Biochemist: The target is a DUF3284 domain-containing protein from Collinsella: MQFTKTLKVTPEELFDALAGSIMQDIENATGKRPSRNKLNGYKYEKRAQSAKGKAKGTAIKVKIKHFDYPCLYEVRFQYAAGINTMRYEAAPAGDGACELTYTEDFQGVGGNTSGTRGKLGLFFYERKLKSHANQTIDQIVKYIEGERRVKANPAFADDTAENASDVFH

The starting design is an 86-residue minibinder: DEIKEEIRSAIELMRKIQELMKNPDETDPAYRQAFLNFLFLQTELMMILLAALAGDGVEDEEDAAEFFGDFSPEDIEVLREFFGLN

Here is the predicted structure of the unmutated complex.
Amino acid sequence: MQFTKTLKVTPEELFDALAGSIMQDIENATGKRPSRNKLNGYKYEKRAQSAKGKAKGTAIKVKIKHFDYPCLYEVRFQYAAGINTMRYEAAPAGDGACELTYTEDFQGVGGNTSGTRGKLGLFFYERKLKSHANQTIDQIVKYIEGERRVKANPAFADDTAENASDVFH
Amino acid sequence: DEIKEEIRSAIELMRKIQELMKNPDETDPAYRQAFLNFLFLQTELMMILLAALAGDGVEDEEDAAEFFGDFSPEDIEVLREFFGLN
Repeated sequence: MQFTKTLKVTPEELFDALAGSIMQDIENATGKRPSRNKLNGYKYEKRAQSAKGKAKGTAIKVKIKHFDYPCLYEVRFQYAAGINTMRYEAAPAGDGACELTYTEDFQGVGGNTSGTRGKLGLFFYERKLKSHANQTIDQIVKYIEGERRVKANPAFADDTAENASDVFH
Repeated sequence: DEIKEEIRSAIELMRKIQELMKNPDETDPAYRQAFLNFLFLQTELMMILLAALAGDGVEDEEDAAEFFGDFSPEDIEVLREFFGLN
């Protein structure tokens, strides 16, 4: 599944949020927070989270196949049930905007059940993936808009330094 | 059924994500980190849900409605918002 969307955020703003998300997930899983320049090719494992039971989940293998700031991010999640690969490609689209091409491939749902089952099942699952991906992207844009408001307040002008650890260096 | 109990557990986590999104606190670094962390969690929950539906041969909205027929209205509302159920 793939689509292109114009977002009212810059490629840099988008990739700052993606990098922050990646580094946070790695820290939660491993206790280590790698610098941004080590994300390309980075691999780690984590366990699936449960609301009621702690630490009972199956191992999830994560590989950051590409992290080329601020234009390309591709990540592979390997679960017991299948493999999900997500790809964010961003290009500048003028004042404060980017053109995002989003790709998501999900093996174990579309591949396993759609082999001989027919094309209607593929449409159903592709619609659900696309709907969820658009919702996620909208949430990222709203998060970035929130960060802009914080930066615009003189009382919080230092917050970029607070978050400027390895992300910018 | 064990698969449906796994989905109900996932719904509880989906509800927590939805509550976070309804109560933003942009000035709190802890909120900002929790938000970014939930981007990966959403992928994990989506994988669980899609694998369960595919394993049961769900191919359209009518199949999905039947699959979730024994779920509470509250849980269905979470799935409608998270997964785009009609």

Where do they meet?

Structural biologist: Mainly along the binder's second helix, which lies against target helices bearing S21, Y125, H132 and Y143 and strands bearing F77 and F106. The binder's first helix meets the target loop around A51. All the structures and binding changes here are computed, with none measured.

Biochemist: If we introduced F35Y, should we expect the binder to improve?

Structural biologist: No, expect a steep decline. F35, in the second helix, rests against the target's Q139, I140 and Y143. With tyrosine, no reliable pose emerges. The added hydroxyl may be costly to bury there.

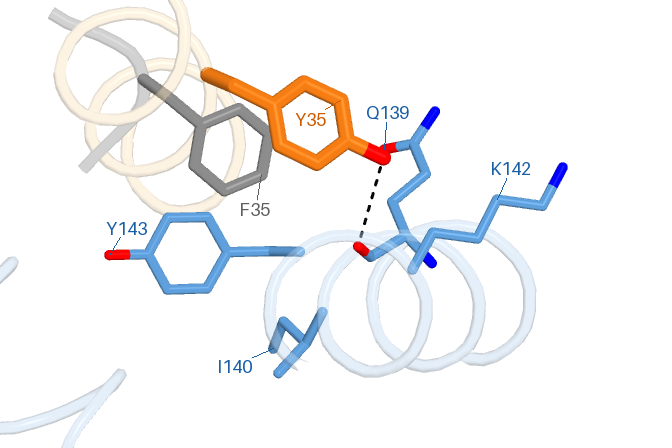
F35Y near target Q139, I140 and Y143, with the old side chain gray, the new one orange and target residues blue. These views use one predicted model apiece and draw its polar contacts as dashes; some don't hold up in repeat predictions, and the text doesn't count them.

Biochemist: Is F35Y with L50V predicted to gain affinity?

Structural biologist: No, predicted affinity falls sharply. The binder shifts, and Y35 keeps only target Q139. Further along the helix, L50 touches target F106, Y125 and L129, whereas the shorter valine misses F106. Since F35Y fares badly alone, valine's share is unclear.

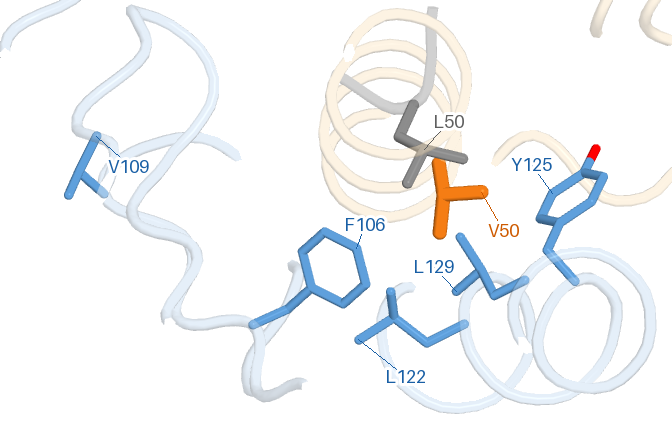
L50V with target F106, Y125 and L129.

Biochemist: Does M46T with E61Q improve recognition of the target in the model?

Structural biologist: No, modelled recognition is much worse. M46 reaches from the second helix to target K128, L129 and H132, while threonine only grazes H132. Neutralizing E61, in the third helix, removes salt bridges to target R127 and K128, and the pose moves. Either loss could matter.

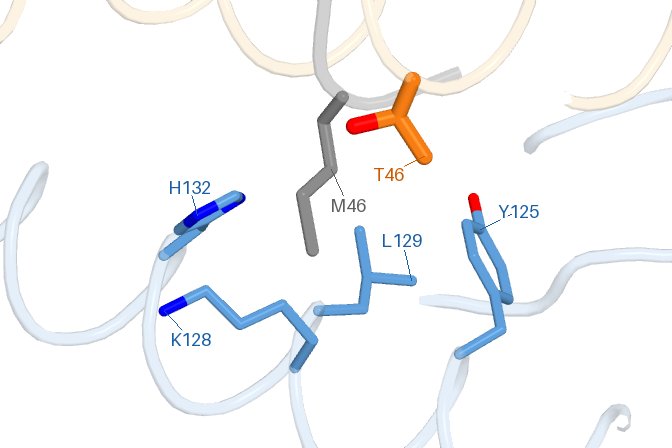
M46T with target K128, L129 and H132.

Biochemist: What is the expected affinity change for the K16H, E59D variant?

Structural biologist: A decrease is expected. K16, in the first helix, only brushes target A51, and histidine makes no lasting contact. At loop position 59, aspartate still touches target R117 and G121 but loses the salt bridge to R117. Its shorter reach may be responsible, though the mutations aren't separated.

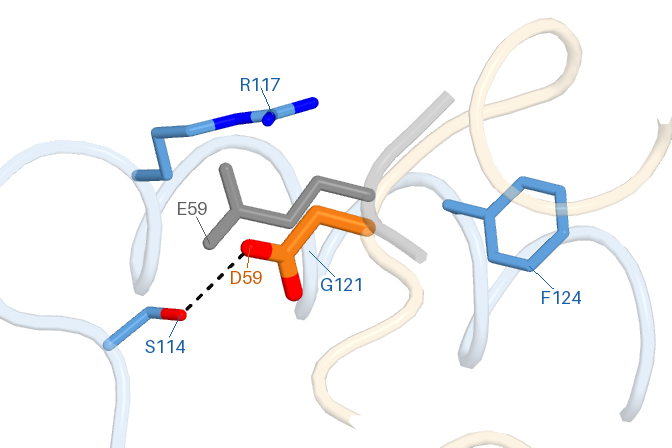
E59D with target R117 and G121.

Biochemist: What is your best estimate of whether L36N strengthens, weakens or preserves binding?

Structural biologist: It strengthens binding, by this estimate, and becomes the current lead. L36, in the second helix, lies against target G20, S21 and Y143. Asparagine keeps the backbone hydrogen bond to S21 and sits against S21 and Q24, polar neighbors that plausibly suit an amide. Binder E6 also gains hydrogen bonds to target T58, so the benefit may not be purely local.

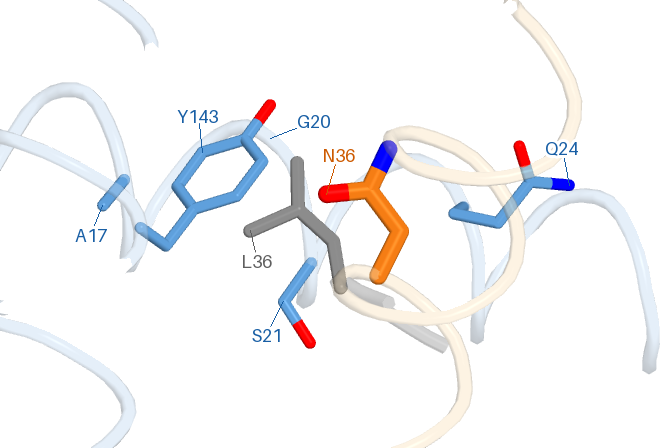
L36N with target G20, S21, Q24 and Y143.

Biochemist: If we added M46F to the current lead, should we expect improvement?

Structural biologist: No, expect a large decline. Methionine touches target L129 and H132, but phenylalanine contacts Y125 instead, and binder N37 loses its hydrogen bond to target N28. Together with the threonine variant, this suggests a need for a long, flexible side chain.

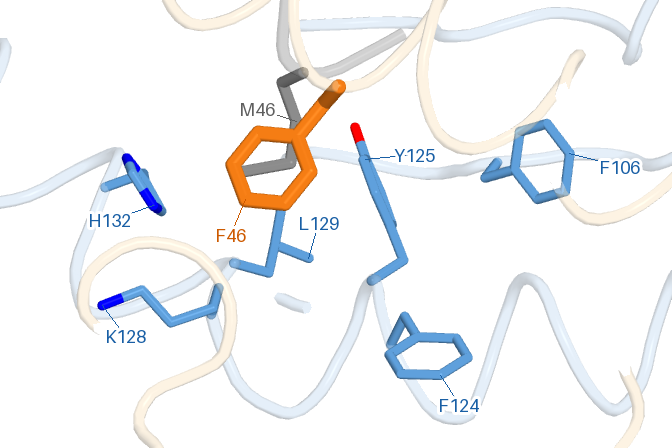
M46F with target Y125, L129 and H132.

Biochemist: Is E12M with F35E a predicted gain in affinity?

Structural biologist: No, predicted affinity drops steeply, and the complex has no dependable pose. E12, in the first helix, had touched target A51, while F35 had lain against target A17, I140 and Y143. A charge in that nonpolar patch is the likelier culprit, but E12M may contribute.

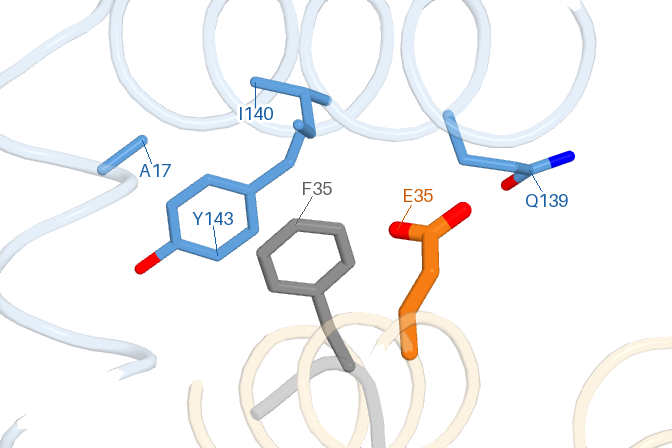
F35E with target A17, I140 and Y143.

Biochemist: Does A51L with A54I confer better modelled recognition?

Structural biologist: No, it worsens in the model. These alanines, late in the second helix, contribute little contact in the current lead. L51 reaches target A81 and F106, and I54 reaches F106 and Y125. However, binder E6 loses its packing against target G57 and T58, and binder N36 its backbone bond to target S21. Extra bulk may disturb the fit elsewhere.

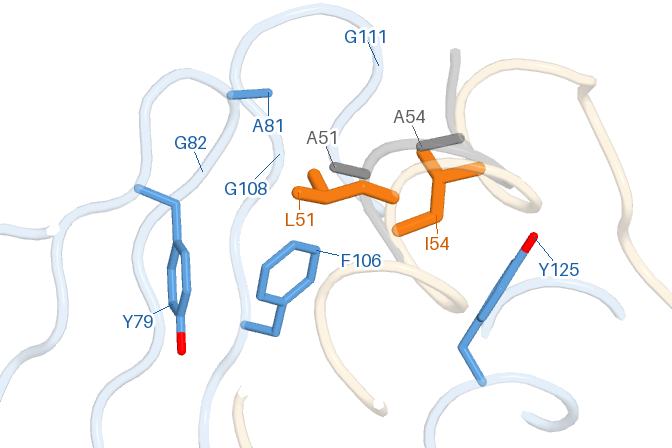
A51L and A54I with target A81, F106 and Y125.

Biochemist: What affinity change is expected from R32M with L39Q?

Structural biologist: A large predicted decrease, with no trustworthy pose. Both are in the second helix, where R32 forms a salt bridge with target E147 and L39 sits against target S21 and I140. Methionine cannot pair charges, and glutamine brings polarity beside I140. Either could be responsible.

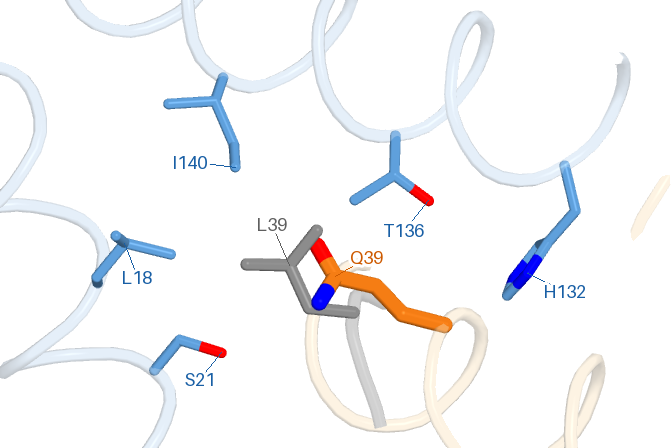
L39Q with target S21 and I140.

Biochemist: Would you estimate that L39P strengthens, weakens or preserves binding?

Structural biologist: It weakens it greatly, by this estimate. The binder shifts, and position 39 trades target S21 and I140 for T136. Proline lacks the backbone NH that a helix needs, so distortion is plausible, on top of losing leucine's nonpolar reach.

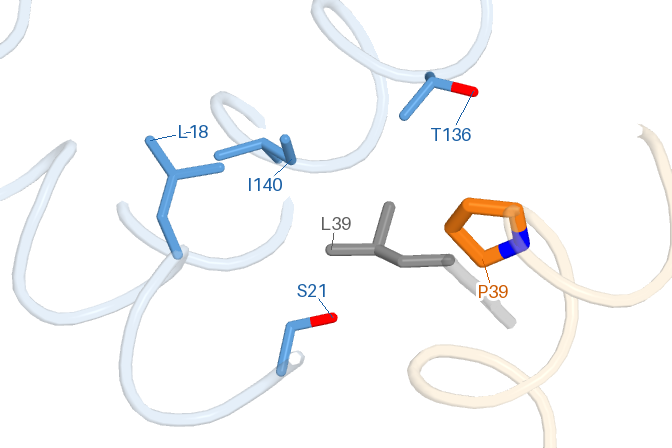
L39P with target S21, T136 and I140.

Biochemist: If we introduced A51L with L53M, should we expect improvement?

Structural biologist: Yes, improvement is expected, and both join L36N in the current lead. L51 rests on target A81, which alanine only skimmed. Near the end of the same helix, M53 reaches target Y125, where leucine had no stable contact. Binder S9 and E44 gain hydrogen bonds to target S50 and Q49, respectively. Methionine's flexibility may help it settle against the ring, but neither mutation is assessed alone. A51L's different fate alongside A54I shows that the accompanying mutation matters.

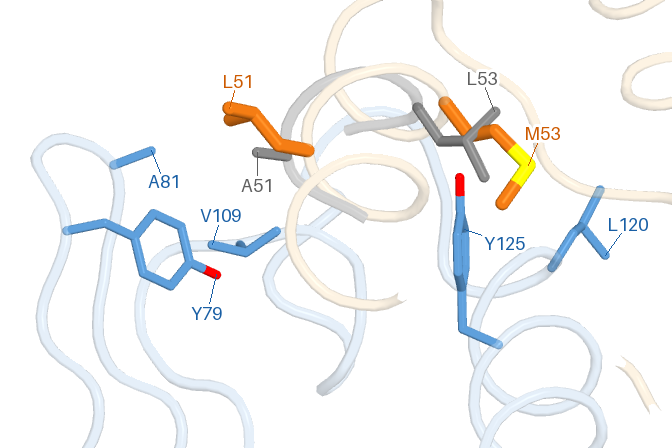
A51L and L53M with target A81 and Y125.

Biochemist: Is Q42K with G55A predicted to raise affinity?

Structural biologist: No, predicted affinity falls. Q42, midway along the second helix, hydrogen bonds to target Q135 and T136. Lysine keeps the Q135 bond but loses that to T136, perhaps because its amine can only donate, whereas an amide also accepts. Position 55, at the helix's end, stays clear of the target with either residue, though an indirect effect is possible.

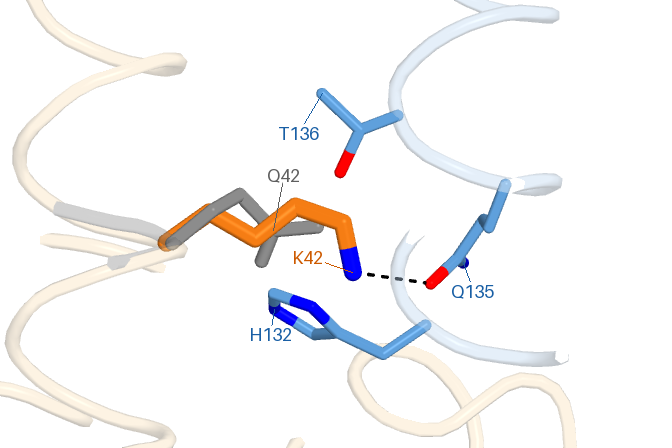
Q42K with target H132, Q135 and T136.

Biochemist: Does F40P improve predicted recognition?

Structural biologist: No, predicted recognition worsens. F40 extends from the second helix to target S21, I22, D25 and F77, and proline retains only D25. That probably leaves nonpolar surface uncovered and may strain the helix.

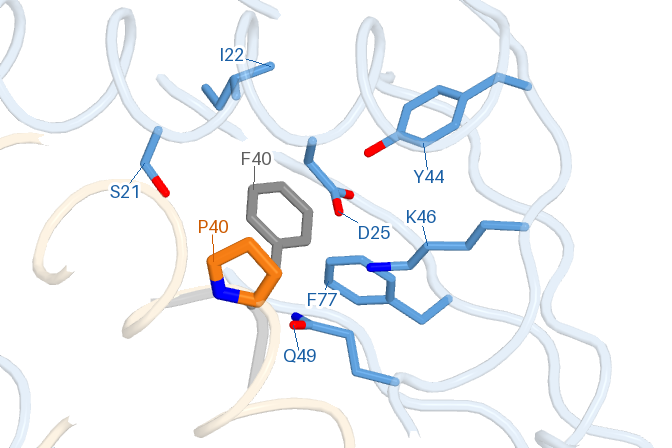
F40P with target S21, I22, D25 and F77.

Biochemist: What is the expected affinity change for F35H?

Structural biologist: A large decrease is expected. Histidine hydrogen bonds to target Q139 and touches K142 and Y143, but gives up A17 and I140. As with tyrosine and glutamate, a more polar side chain seems a poor substitute for phenylalanine here.

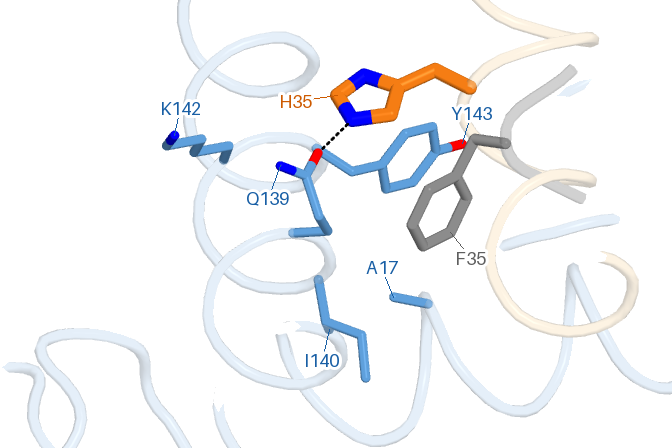
F35H with target A17, Q139, I140, K142 and Y143.

Biochemist: By your estimate, does G84P strengthen, weaken or preserve binding?

Structural biologist: The estimate is weaker binding. G84, in the binder's tail, lightly touches target S131 and Q135. With proline the pose shifts, the residue grazes target F123 and R127 instead, and binder F35 loses target A17. Such faint local contacts explain little; the tail may need glycine's backbone freedom.

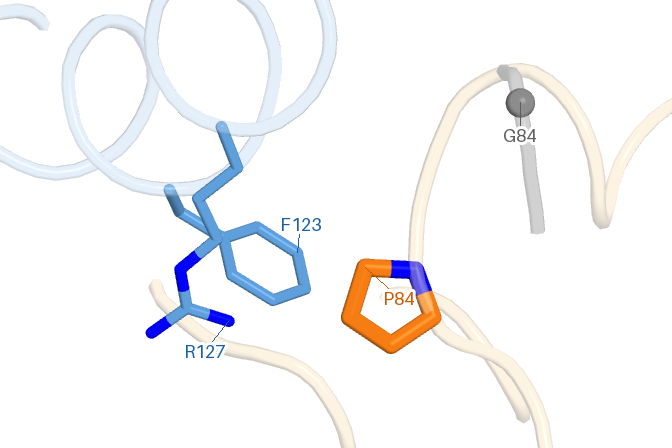
G84P near target F123 and R127, with the old binder laid onto the new pose.

Biochemist: If we introduced M47I, should we expect the binder to improve?

Structural biologist: No, expect a decline. From the second helix, M47 reaches target I60, F77, Y79, N84 and F106. Isoleucine is also hydrophobic, but shorter and branched, and it misses N84 and F106. Reach appears to matter in this pocket.

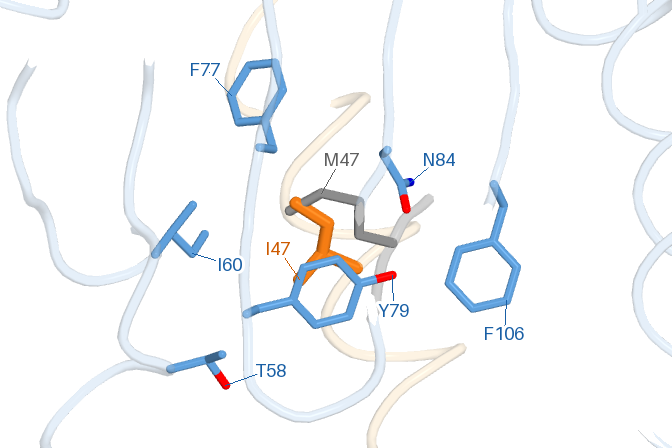
M47I with target I60, F77, Y79, N84 and F106.

Biochemist: Is F40Y a gain-of-affinity mutation in the predictions?

Structural biologist: No, predicted affinity is reduced. Tyrosine keeps phenylalanine's contacts and adds a hydrogen bond to target Y73, so local contacts don't explain the result. Binder E6 loses its bonds to target T58, hinting that accommodating the hydroxyl has a cost elsewhere.

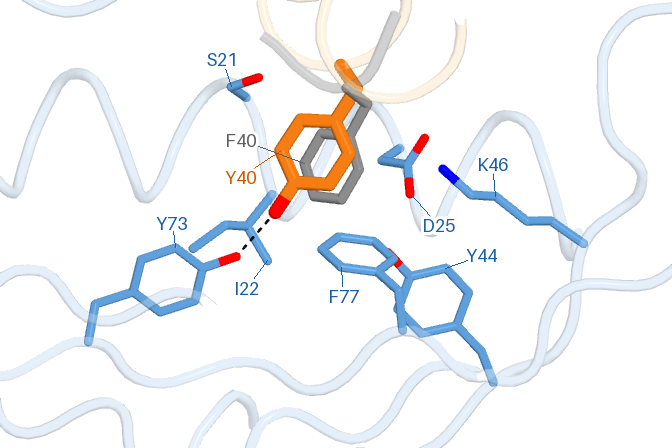
F40Y with target I22, D25, Y73 and F77.

Biochemist: Which design comes out best overall?

Structural biologist: The one carrying L36N, A51L and L53M. It is predicted to bind far better than the starting design, with a confidently modelled interface.

Its sequence is: DEIKEEIRSAIELMRKIQELMKNPDETDPAYRQAFNNFLFLQTELMMILLLAMAGDGVEDEEDAAEFFGDFSPEDIEVLREFFGLN

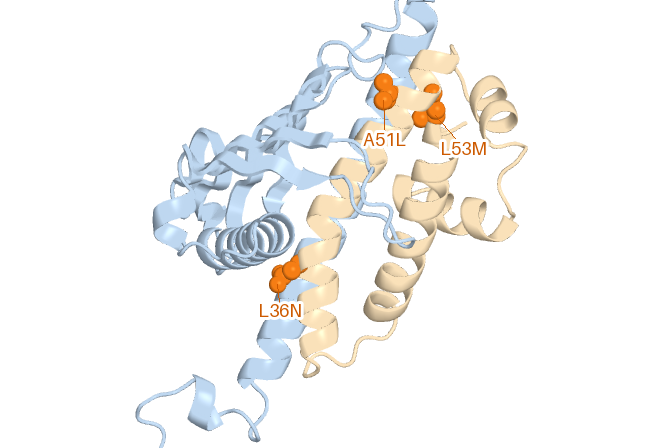
The final complex, with the target pale blue, the binder pale orange and the side chains that differ from the start as orange spheres.

Biochemist: So what does this target want from a binder?

Structural biologist: The predictions favor a helix with a well-fitted nonpolar face. That means phenylalanine at binder position 35, against target I140 and Y143, and at 40, against target I22 and F77, with leucine at 39 between them. Long, flexible methionines suit 46, against target L129 and H132, and 47, in the pocket by target Y79 and F106. Binder L51 and M53 are favored as a pair, touching target A81 and Y125.

Around that face, the predictions favor asparagine at 36, beside target S21 and Q24. They also support keeping binder Q42 for hydrogen bonding and binder R32, E59 and E61 for polar and charged contacts, though those four change only alongside other mutations.

They argue against polar groups at 35, tyrosine at 40, branched or aromatic replacements for M46, isoleucine at 47, and proline at 39, 40 or 84. A new contact is no guarantee of better predicted binding, since it can come with losses elsewhere in the interface.